# Side-chain recognition in a minibinder for a T9SS sorting-domain protein

The target was a T9SS type A sorting domain-containing protein from a Flavobacteriales bacterium, or possibly one domain of it.

Target sequence: MKKTILTLALAFVGTFAMAQEMTIAHTGIATVPTSTDKSLSVNVGDDITFIYGGGGSHPMTEGWQDGSASTPVPFVTQTVTSLIPTVTFQINTVGIYKFHCGTNPGNSNNWGTIYVADGTTSVETVDNNPISVFPNPVRDKLTVKGLTESASIYGLNGNKVMYVTNGTFNVTDLAKGTYIVKTAKYNTVFIKK

Starting binder: MPEYERVMLNLLQIYAPATTPEGKKKALKKMKKDYLLFYKEIKDKDEKKKLAESYKNVVKILQ

Here is the predicted structure of the unmutated complex.
Amino acid sequence: MKKTILTLALAFVGTFAMAQEMTIAHTGIATVPTSTDKSLSVNVGDDITFIYGGGGSHPMTEGWQDGSASTPVPFVTQTVTSLIPTVTFQINTVGIYKFHCGTNPGNSNNWGTIYVADGTTSVETVDNNPISVFPNPVRDKLTVKGLTESASIYGLNGNKVMYVTNGTFNVTDLAKGTYIVKTAKYNTVFIKK
Amino acid sequence: MPEYERVMLNLLQIYAPATTPEGKKKALKKMKKDYLLFYKEIKDKDEKKKLAESYKNVVKILQ
């Protein structure tokens, strides 16, 4: 694996690394730094960090309190407190992991999910991807850099929603969701808020 | 964010960056394996349907 491929993959993962942490508070959980989303998406073996956000002890414990369970194995309890204000752990089996705060288990604001995909078999064939889109997530204006040709943007429904070149584009009216920036050689993704 | 979209975002973050014809083929194979596992594990009927529809669309886009 070339250094350049690894560096590009890390830069891409770094763009989405903000979603690998959760703040755990009595009033609810949220992804760091700005999301109210109660879910994370990670690869097998990625570092996942729970951060104490106040309100006493937070033993984050298997399952939601409506009977929904993690699969294929239970979520292993992870506890944060004012005295142990961060915990970093990994999940090593592909699956959907559901958990709640054991101190306030009935409040669904404290129910979380971690989606774990198989990313441990690296894609050895990822070359430098020059396309950069920001901010990601985006609310109003999307900046695109690194294109050598026009790119098409698709939604998950398969519809092409726009063409872009290098520059800044107003996306205020684009529906919230996940979008794919496609060219002949390179693809990337962004989230519209 | 809906559960199907969270799963598709996770898959796209990993597999959409693949380049070269060989890399894209390998990425699509691995993505299918993960997709099938997530499809099996999602219980909500409407979310399963949306995941499947989104997956089919994404495969066409990424080819």
């Amino acid at each position: 694996m070339k250094k350049t491929i690894l560096t590009l993959a890390l830069a891409f993962v770094g763009t989405f690394a903000m979603a690998q942490e959760m703040t755990i508070a009595h009033t609810g959980i949220a992804t760091v730094p700005t999301s109210t989303d109660k879910s994370l998406s990670v690869n097998v073996g990625d570092d996942i960090t729970f951060i104490y956000g106040g309100g006493g002890s937070h033993p984050m414990t298997e399952g939601w309190q409506d009977g929904s369970a993690s699969t294929p194995v239970p979520f292993v309890t992870q506890t944060v407190t004012s005295l142990i204000p961060t915990v970093t752990f990994q999940i090593n089996t592909v699956g959907i992991y559901k958990f709640h705060c054991g101190t306030n288990p009935g409040n669904s604001n404290n129910w979380g999910t971690i989606y774990v995909a198989d990313g441990t078999t690296s894609v050895e064939t990822v070359d430098n991807n020059p396309i950069s889109v920001f901010p990601n997530p985006v609310r109003d204006k999307l900046t695109v850099k690194g294109l050598t040709e026009s790119a098409s943007i698709y939604g998950l429904n398969g519809n092409k929603v726009m063409y872009v070149t290098n520059g800044t584009f107003n996306v205020t009216d684009l529906a919230k969701g996940t979008y794919i920036v496609k060219t002949a050689k390179y693809n990337t993704v962004f989230i519209k808020k | 964010m809906p559960e199907y979209e969270r799963v598709m975002l996770n898959l796209l973050q990993i597999y959409a960056p693949a380049t070269t014809p060989e890399g894209k083929k390998k990425a699509l194979k691995k993505m299918k394996k993960d997709y099938l596992l997530f499809y099996k594990e999602i219980k909500d009927k409407d979310e399963k349907k949306k995941l499947a529809e989104s997956y089919k669309n994404v495969v066409k886009i990424l080819q």

All structures were predicted and each effect was judged by a model's score, with nothing measured in the laboratory.

## 1. Q13E and E41L

Q13E in helix 1 and E41L in helix 2 left predicted binding about the same, so the starting design remained the current lead. Leu41 could not keep glutamate's hydrogen bond to target Thr71, but lay against Thr71, Pro72 and Gly95. Glu13, replacing a barely engaged glutamine, met target Ala17.

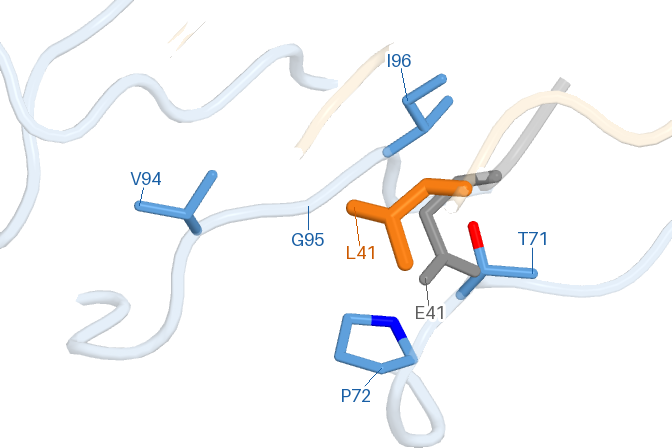
E41L near target Thr71, Pro72 and Gly95, with the old side chain gray, the new one orange and target residues blue. These views use one predicted model apiece and draw its polar contacts as dashes; the text goes by what most predictions agree on, which may be fewer bonds.

## 2. N10F and L37K

Combining N10F in helix 1 with L37K in helix 2 was predicted to strengthen binding, and this variant became the current lead. Asn10 had rested only on target Ser41, whereas Phe10 also covered Met18, Val42, Tyr115, Val116 and Ala117. Lys37 kept leucine's contact with target Val94. Burying a ring on this largely nonpolar surface was the likelier cause, although neither edit was tested alone.

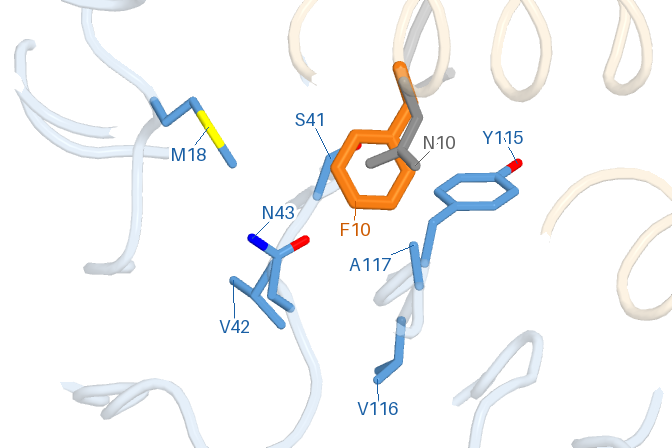
N10F among target Met18, Ser41, Val42 and Tyr115 to Ala117.

## 3. L12I, P17R and D34Y

The variant with L12I, P17R and D34Y was inferior by the score and was discarded. Ile12 still touched target Ile180 and Val189, and Arg17, in the loop after helix 1, formed a salt bridge with target Asp118. Tyr34 in helix 2 met target Thr71, abandoning aspartate's hydrogen bonds to the backbone of Asp118 and Gly119. The binder shifted and its Arg6 lost a salt bridge to target Asp37, which may have offset the new ion pair.

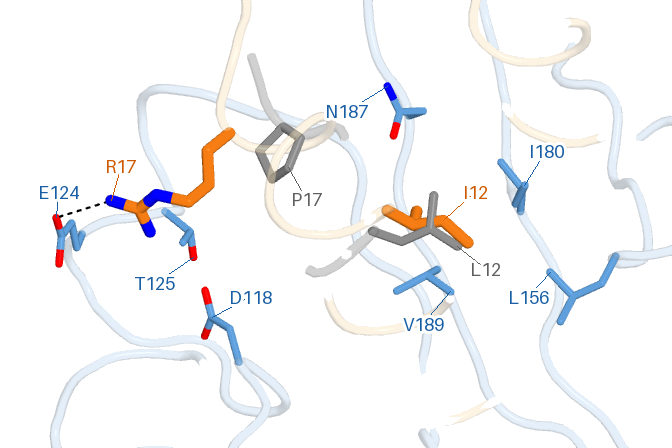
L12I and P17R with target Asp118, Ile180 and Val189, the old binder laid onto the new pose.

## 4. Q13K, G23N and K33Y

Together, Q13K, G23N and K33Y were computed to be unfavorable, and the current lead stood. Lys13 gained contact with target Phe16 and Tyr33 with target Asp118, while Asn23 found no steady partner. Binder Glu41 lost its backbone hydrogen bond to target Thr71, but the contacts offered no clear explanation.

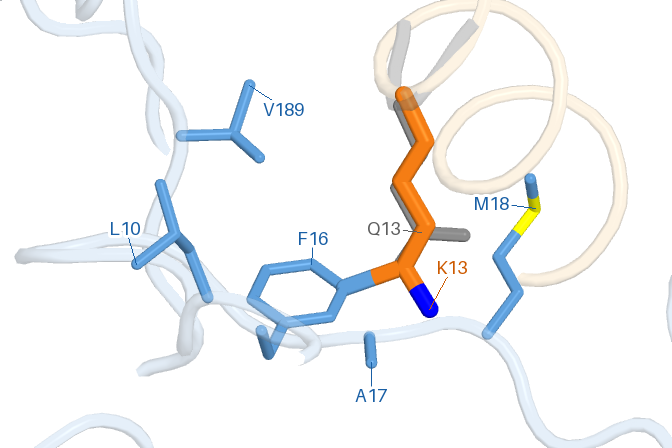
Q13K near target Phe16, Ala17 and Met18.

## 5. F10M, P17L and K24R

F10M, P17L and K24R were predicted to be tolerated, without displacing the current lead. Met10 retained the contacts with target Ser41, Tyr115 and Ala117, suggesting that a flexible nonpolar chain could partly replace the ring. Leu17 reached target Phe16, perhaps compensating. Of lysine's hydrogen bonds to the target backbone at Ala184 and Lys185, Arg24 kept the former.

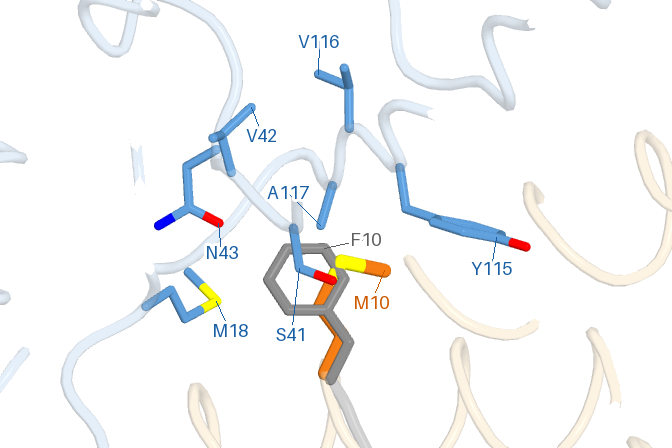
F10M beside target Ser41, Tyr115 and Ala117.

## 6. M8I and P17R

With M8I and P17R, the design was a poorer predicted binder and was set aside. Ile8 in helix 1 lay on target Leu156, as methionine had. Arg17 only grazed target Glu124 to Val126, while binder Lys24 and Asp34 each lost a hydrogen bond to the target backbone. Removing proline's constraint may have unsettled the loop.

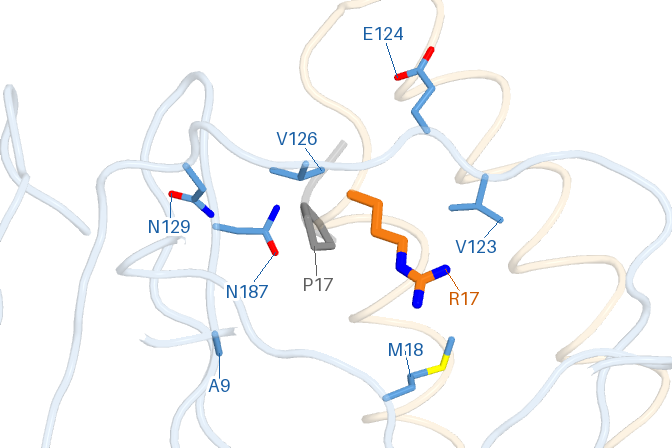
P17R near target Glu124, Val126 and Asn129.

## 7. K24R and K30E

The score hardly moved with K24R and K30E, both in helix 2, and the current lead was retained. Arg24 still donated a hydrogen bond to the backbone of target Lys185, as either basic side chain could. Position 30 touched target Thr121 before and after the charge reversal, so charge seemed unimportant there.

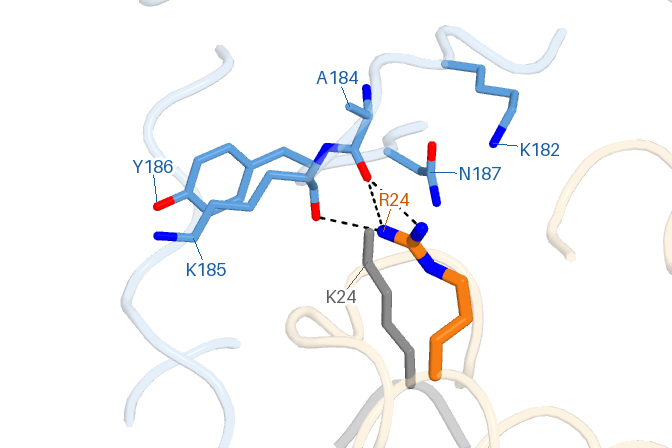
K24R beside target Ala184 and Lys185.

## 8. A16L and F38Y

A16L at the end of helix 1 and F38Y in helix 2 were computed to be roughly neutral and were not kept. Leu16 reached across target Asn187, Thr188 and Val189, where alanine had made little contact. In a shifted pose, Tyr38 withdrew from the nonpolar Ile96, Val116 and Ala117 that phenylalanine had covered on the target. Gain and loss may have cancelled.

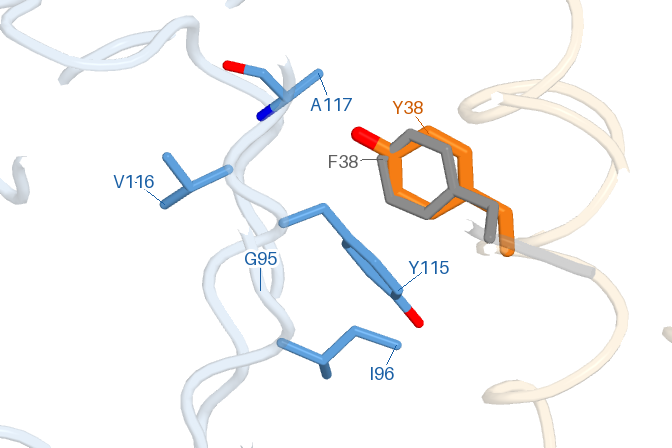
F38Y near target Ile96, Val116 and Ala117.

## 9. F10Q, K37A and F38A

The combination of F10Q, K37A and F38A was predicted to be severely damaging, leaving the current lead in place. Gln10 touched only target Tyr115, neither alanine held a steady contact, and the binder moved. Stripping both rings from the target surface around Val116 and Ala117 probably cost much nonpolar burial.

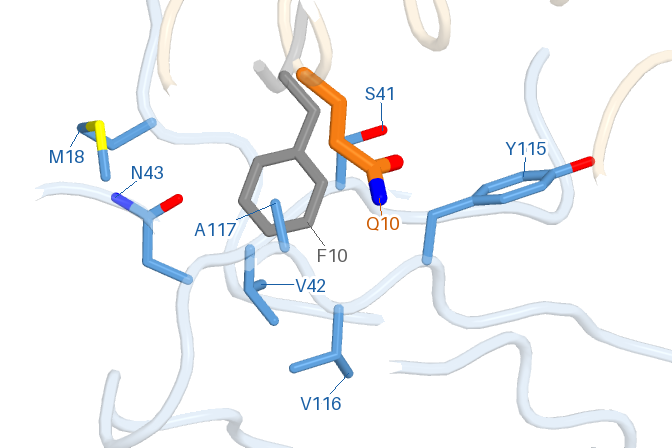
F10Q beside target Tyr115, Val116 and Ala117.

## 10. K24G and D34A

Predicted binding weakened with K24G and D34A, so neither was carried forward. Both positions lost steady contact, including hydrogen bonds to the target backbone at Ala184, Lys185, Asp118 and Gly119. Relieving the like-charge proximity of binder Asp34 and target Asp118 apparently did not compensate, and glycine may also have loosened helix 2.

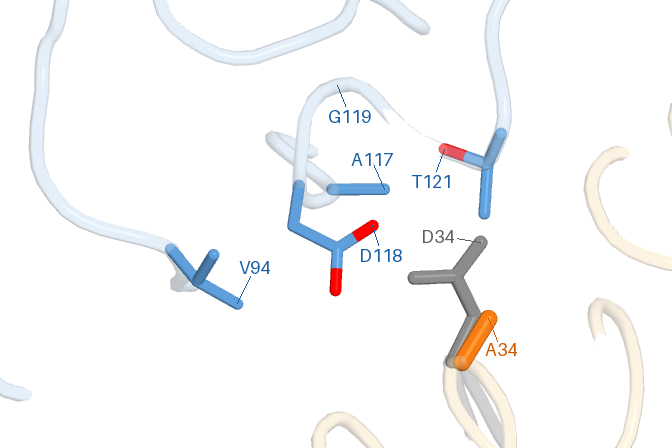
D34A near target Ala117, Asp118 and Gly119.

## 11. F10S and I14L

F10S and I14L, both in helix 1, gave a variant inferior to the current lead by the score, and it was dropped. Ser10 formed a hydrogen bond with target Ser41 but left the ring's broad footprint vacant, probably a poor exchange. Leu14 lost isoleucine's contact with target Gly119 and only brushed nearby residues.

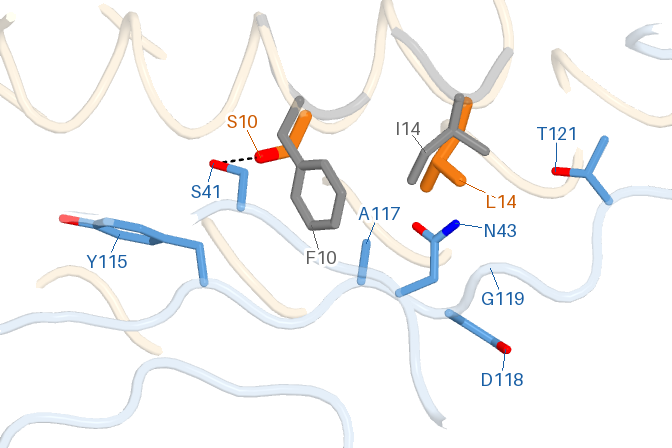
F10S and I14L near target Ser41, Asn43, Ala117 and Gly119.

## 12. L12M and K33A

Predicted binding was essentially unchanged by L12M and K33A, and so was the current lead. Met12 preserved leucine's contacts with target Ile180 and Val189 and added Leu156, consistent with an accommodating hydrophobic site. Position 33 had no steady partner as lysine or alanine.

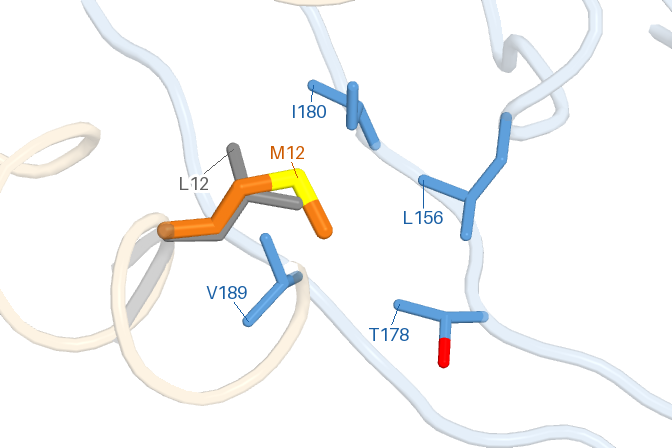
L12M among target Leu156, Ile180 and Val189.

## 13. A18N, D34E and S54V

A variant bearing A18N, D34E and S54V scored level with the current lead and was not adopted. Glu34 kept the hydrogen bond to the backbone of target Asp118, along with the nearby like charge. Asn18 in the loop met target Val126, and Val54 in helix 3 settled on target Leu156, with no net predicted benefit.

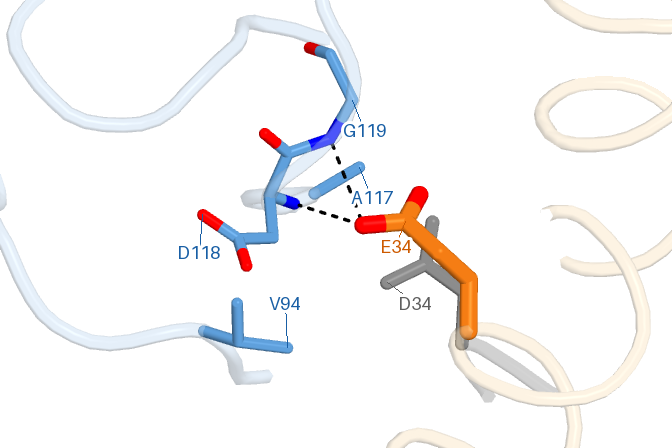
D34E beside target Ala117, Asp118 and Gly119.

## 14. M8I, D34Y and F38S

M8I, D34Y and F38S produced a better predicted binder, which became the current lead. Ile8 stayed on target Leu156. In a shifted pose, Tyr34 left target Asp118 for Thr71, Gly95 and Ile96, while Ser38 barely reached Ile96. Binder Phe10 now spanned target Val94 to Ile96 as well as Tyr115 to Ala117.

D34Y had accompanied a decline in variant 3, where Phe38 remained. Shrinking position 38 may therefore have made room for the other rings, though no variant isolated this effect.

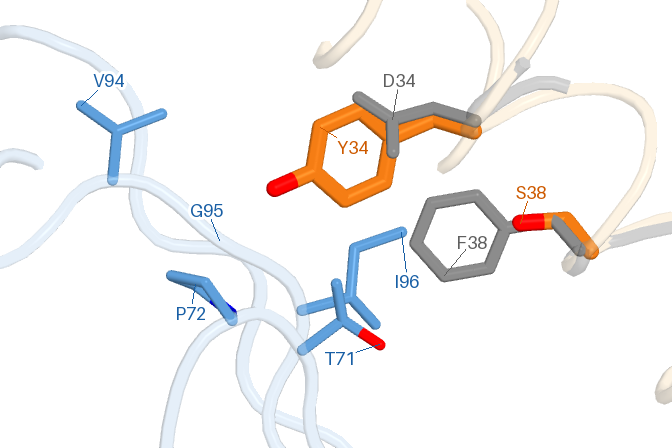
D34Y and F38S near target Thr71, Gly95 and Ile96, the old binder laid onto the new pose.

## 15. F10Y and Y34L

Pairing F10Y with Y34L was computed to be highly unfavorable, and the current lead stood. Tyr10 donated a hydrogen bond to the backbone of target Gly95 but lost Val94 and Val116. Leu34 scarcely reached target Ile96, and binder Lys37 lost its hold on target Ala69 and Thr71. The hydroxyl may have displaced one ring just as the other was removed.

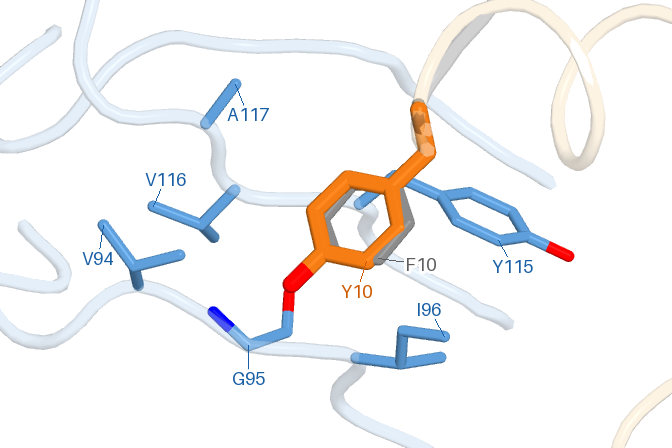
F10Y among target Gly95, Ile96, Tyr115 and Ala117.

## 16. Q13D and N57T

Q13D and N57T were predicted to weaken binding sharply and were rejected. Asp13 lost glutamine's contact with target Phe16 and, although hydrogen-bonded to the backbone of target Asp118, put a carboxylate near that acidic residue. In helix 3, Thr57 lacked asparagine's hydrogen bonds to the backbone of target Leu156 and Asn157. Either change could have been responsible.

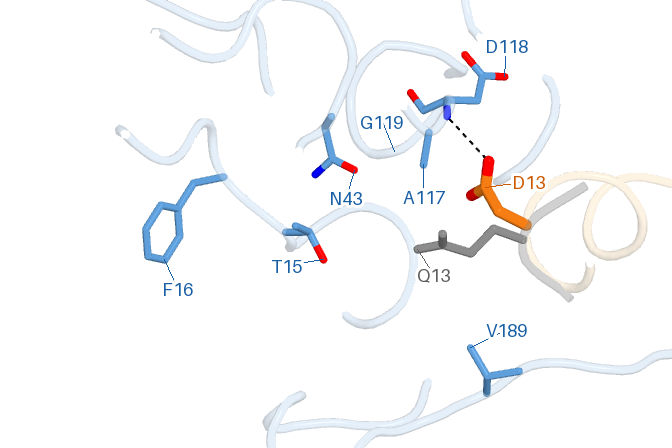
Q13D near target Phe16, Ala117 and Asp118.

## 17. F10L, Q13N and L62I

By the score, F10L, Q13N and L62I gave a far inferior variant, which was discarded. Leu10 touched only target Tyr115, and the shorter Asn13 kept target Ala117 but lost Phe16. Ile62 in helix 3 added contact with target Ile180 and a backbone hydrogen bond to Asn187. These gains probably could not repay the lost coverage along helix 1.

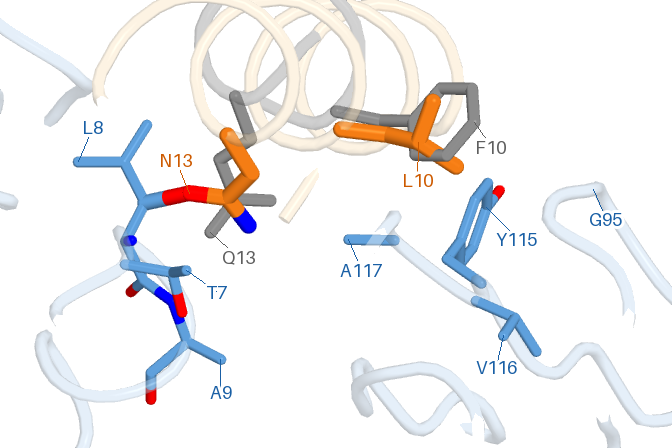
F10L and Q13N near target Gly95, Tyr115 and Ala117.

## What the predictions favored

Variant 14 was the best overall, carrying M8I, N10F, D34Y, L37K and F38S. It scored far above the starting design, with a confidently predicted interface.

Final binder: MPEYERVILFLLQIYAPATTPEGKKKALKKMKKYYLKSYKEIKDKDEKKKLAESYKNVVKILQ

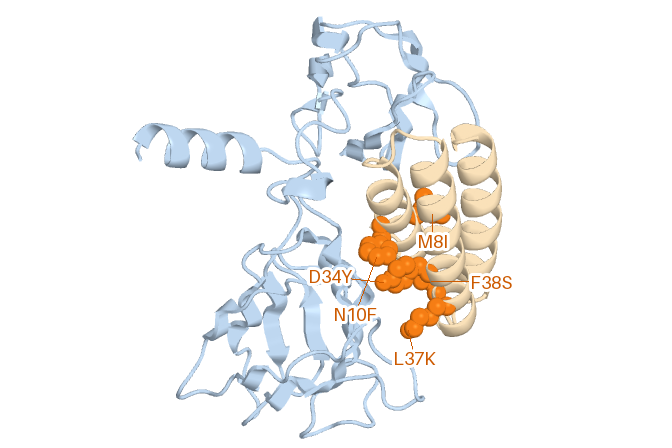
The final complex, with the target pale blue, the binder pale orange and side chains that differ from the start as orange spheres.

The predictions favored broad nonpolar coverage of target Val94 to Ile96 and Tyr115 to Ala117, supplied by binder Phe10 and extended to target Thr71 by Tyr34, with a small residue at position 38. Binder Ile8, Leu9, Leu12, Val58 and Ile61 covered a second hydrophobic surface comprising target Leu156, Ile180, Val189 and Ile191; methionine also appeared acceptable at positions 8 and 12.

Polar contacts complemented this packing. Binder Arg6, Glu41 and Lys43 paired with target Asp37, Lys98 and Asp66, respectively, while Lys24, Lys37 and Asn57 hydrogen-bonded to the target backbone. Arginine appeared to serve equally well at position 24.

Because edits came in groups, the cautions remained inferences. The predictions argued against replacing Phe10 (only a methionine variant held level), shortening Gln13, removing the hydrogen-bond donors at positions 24 and 57, placing arginine at 17, or leaving position 34 without a target partner.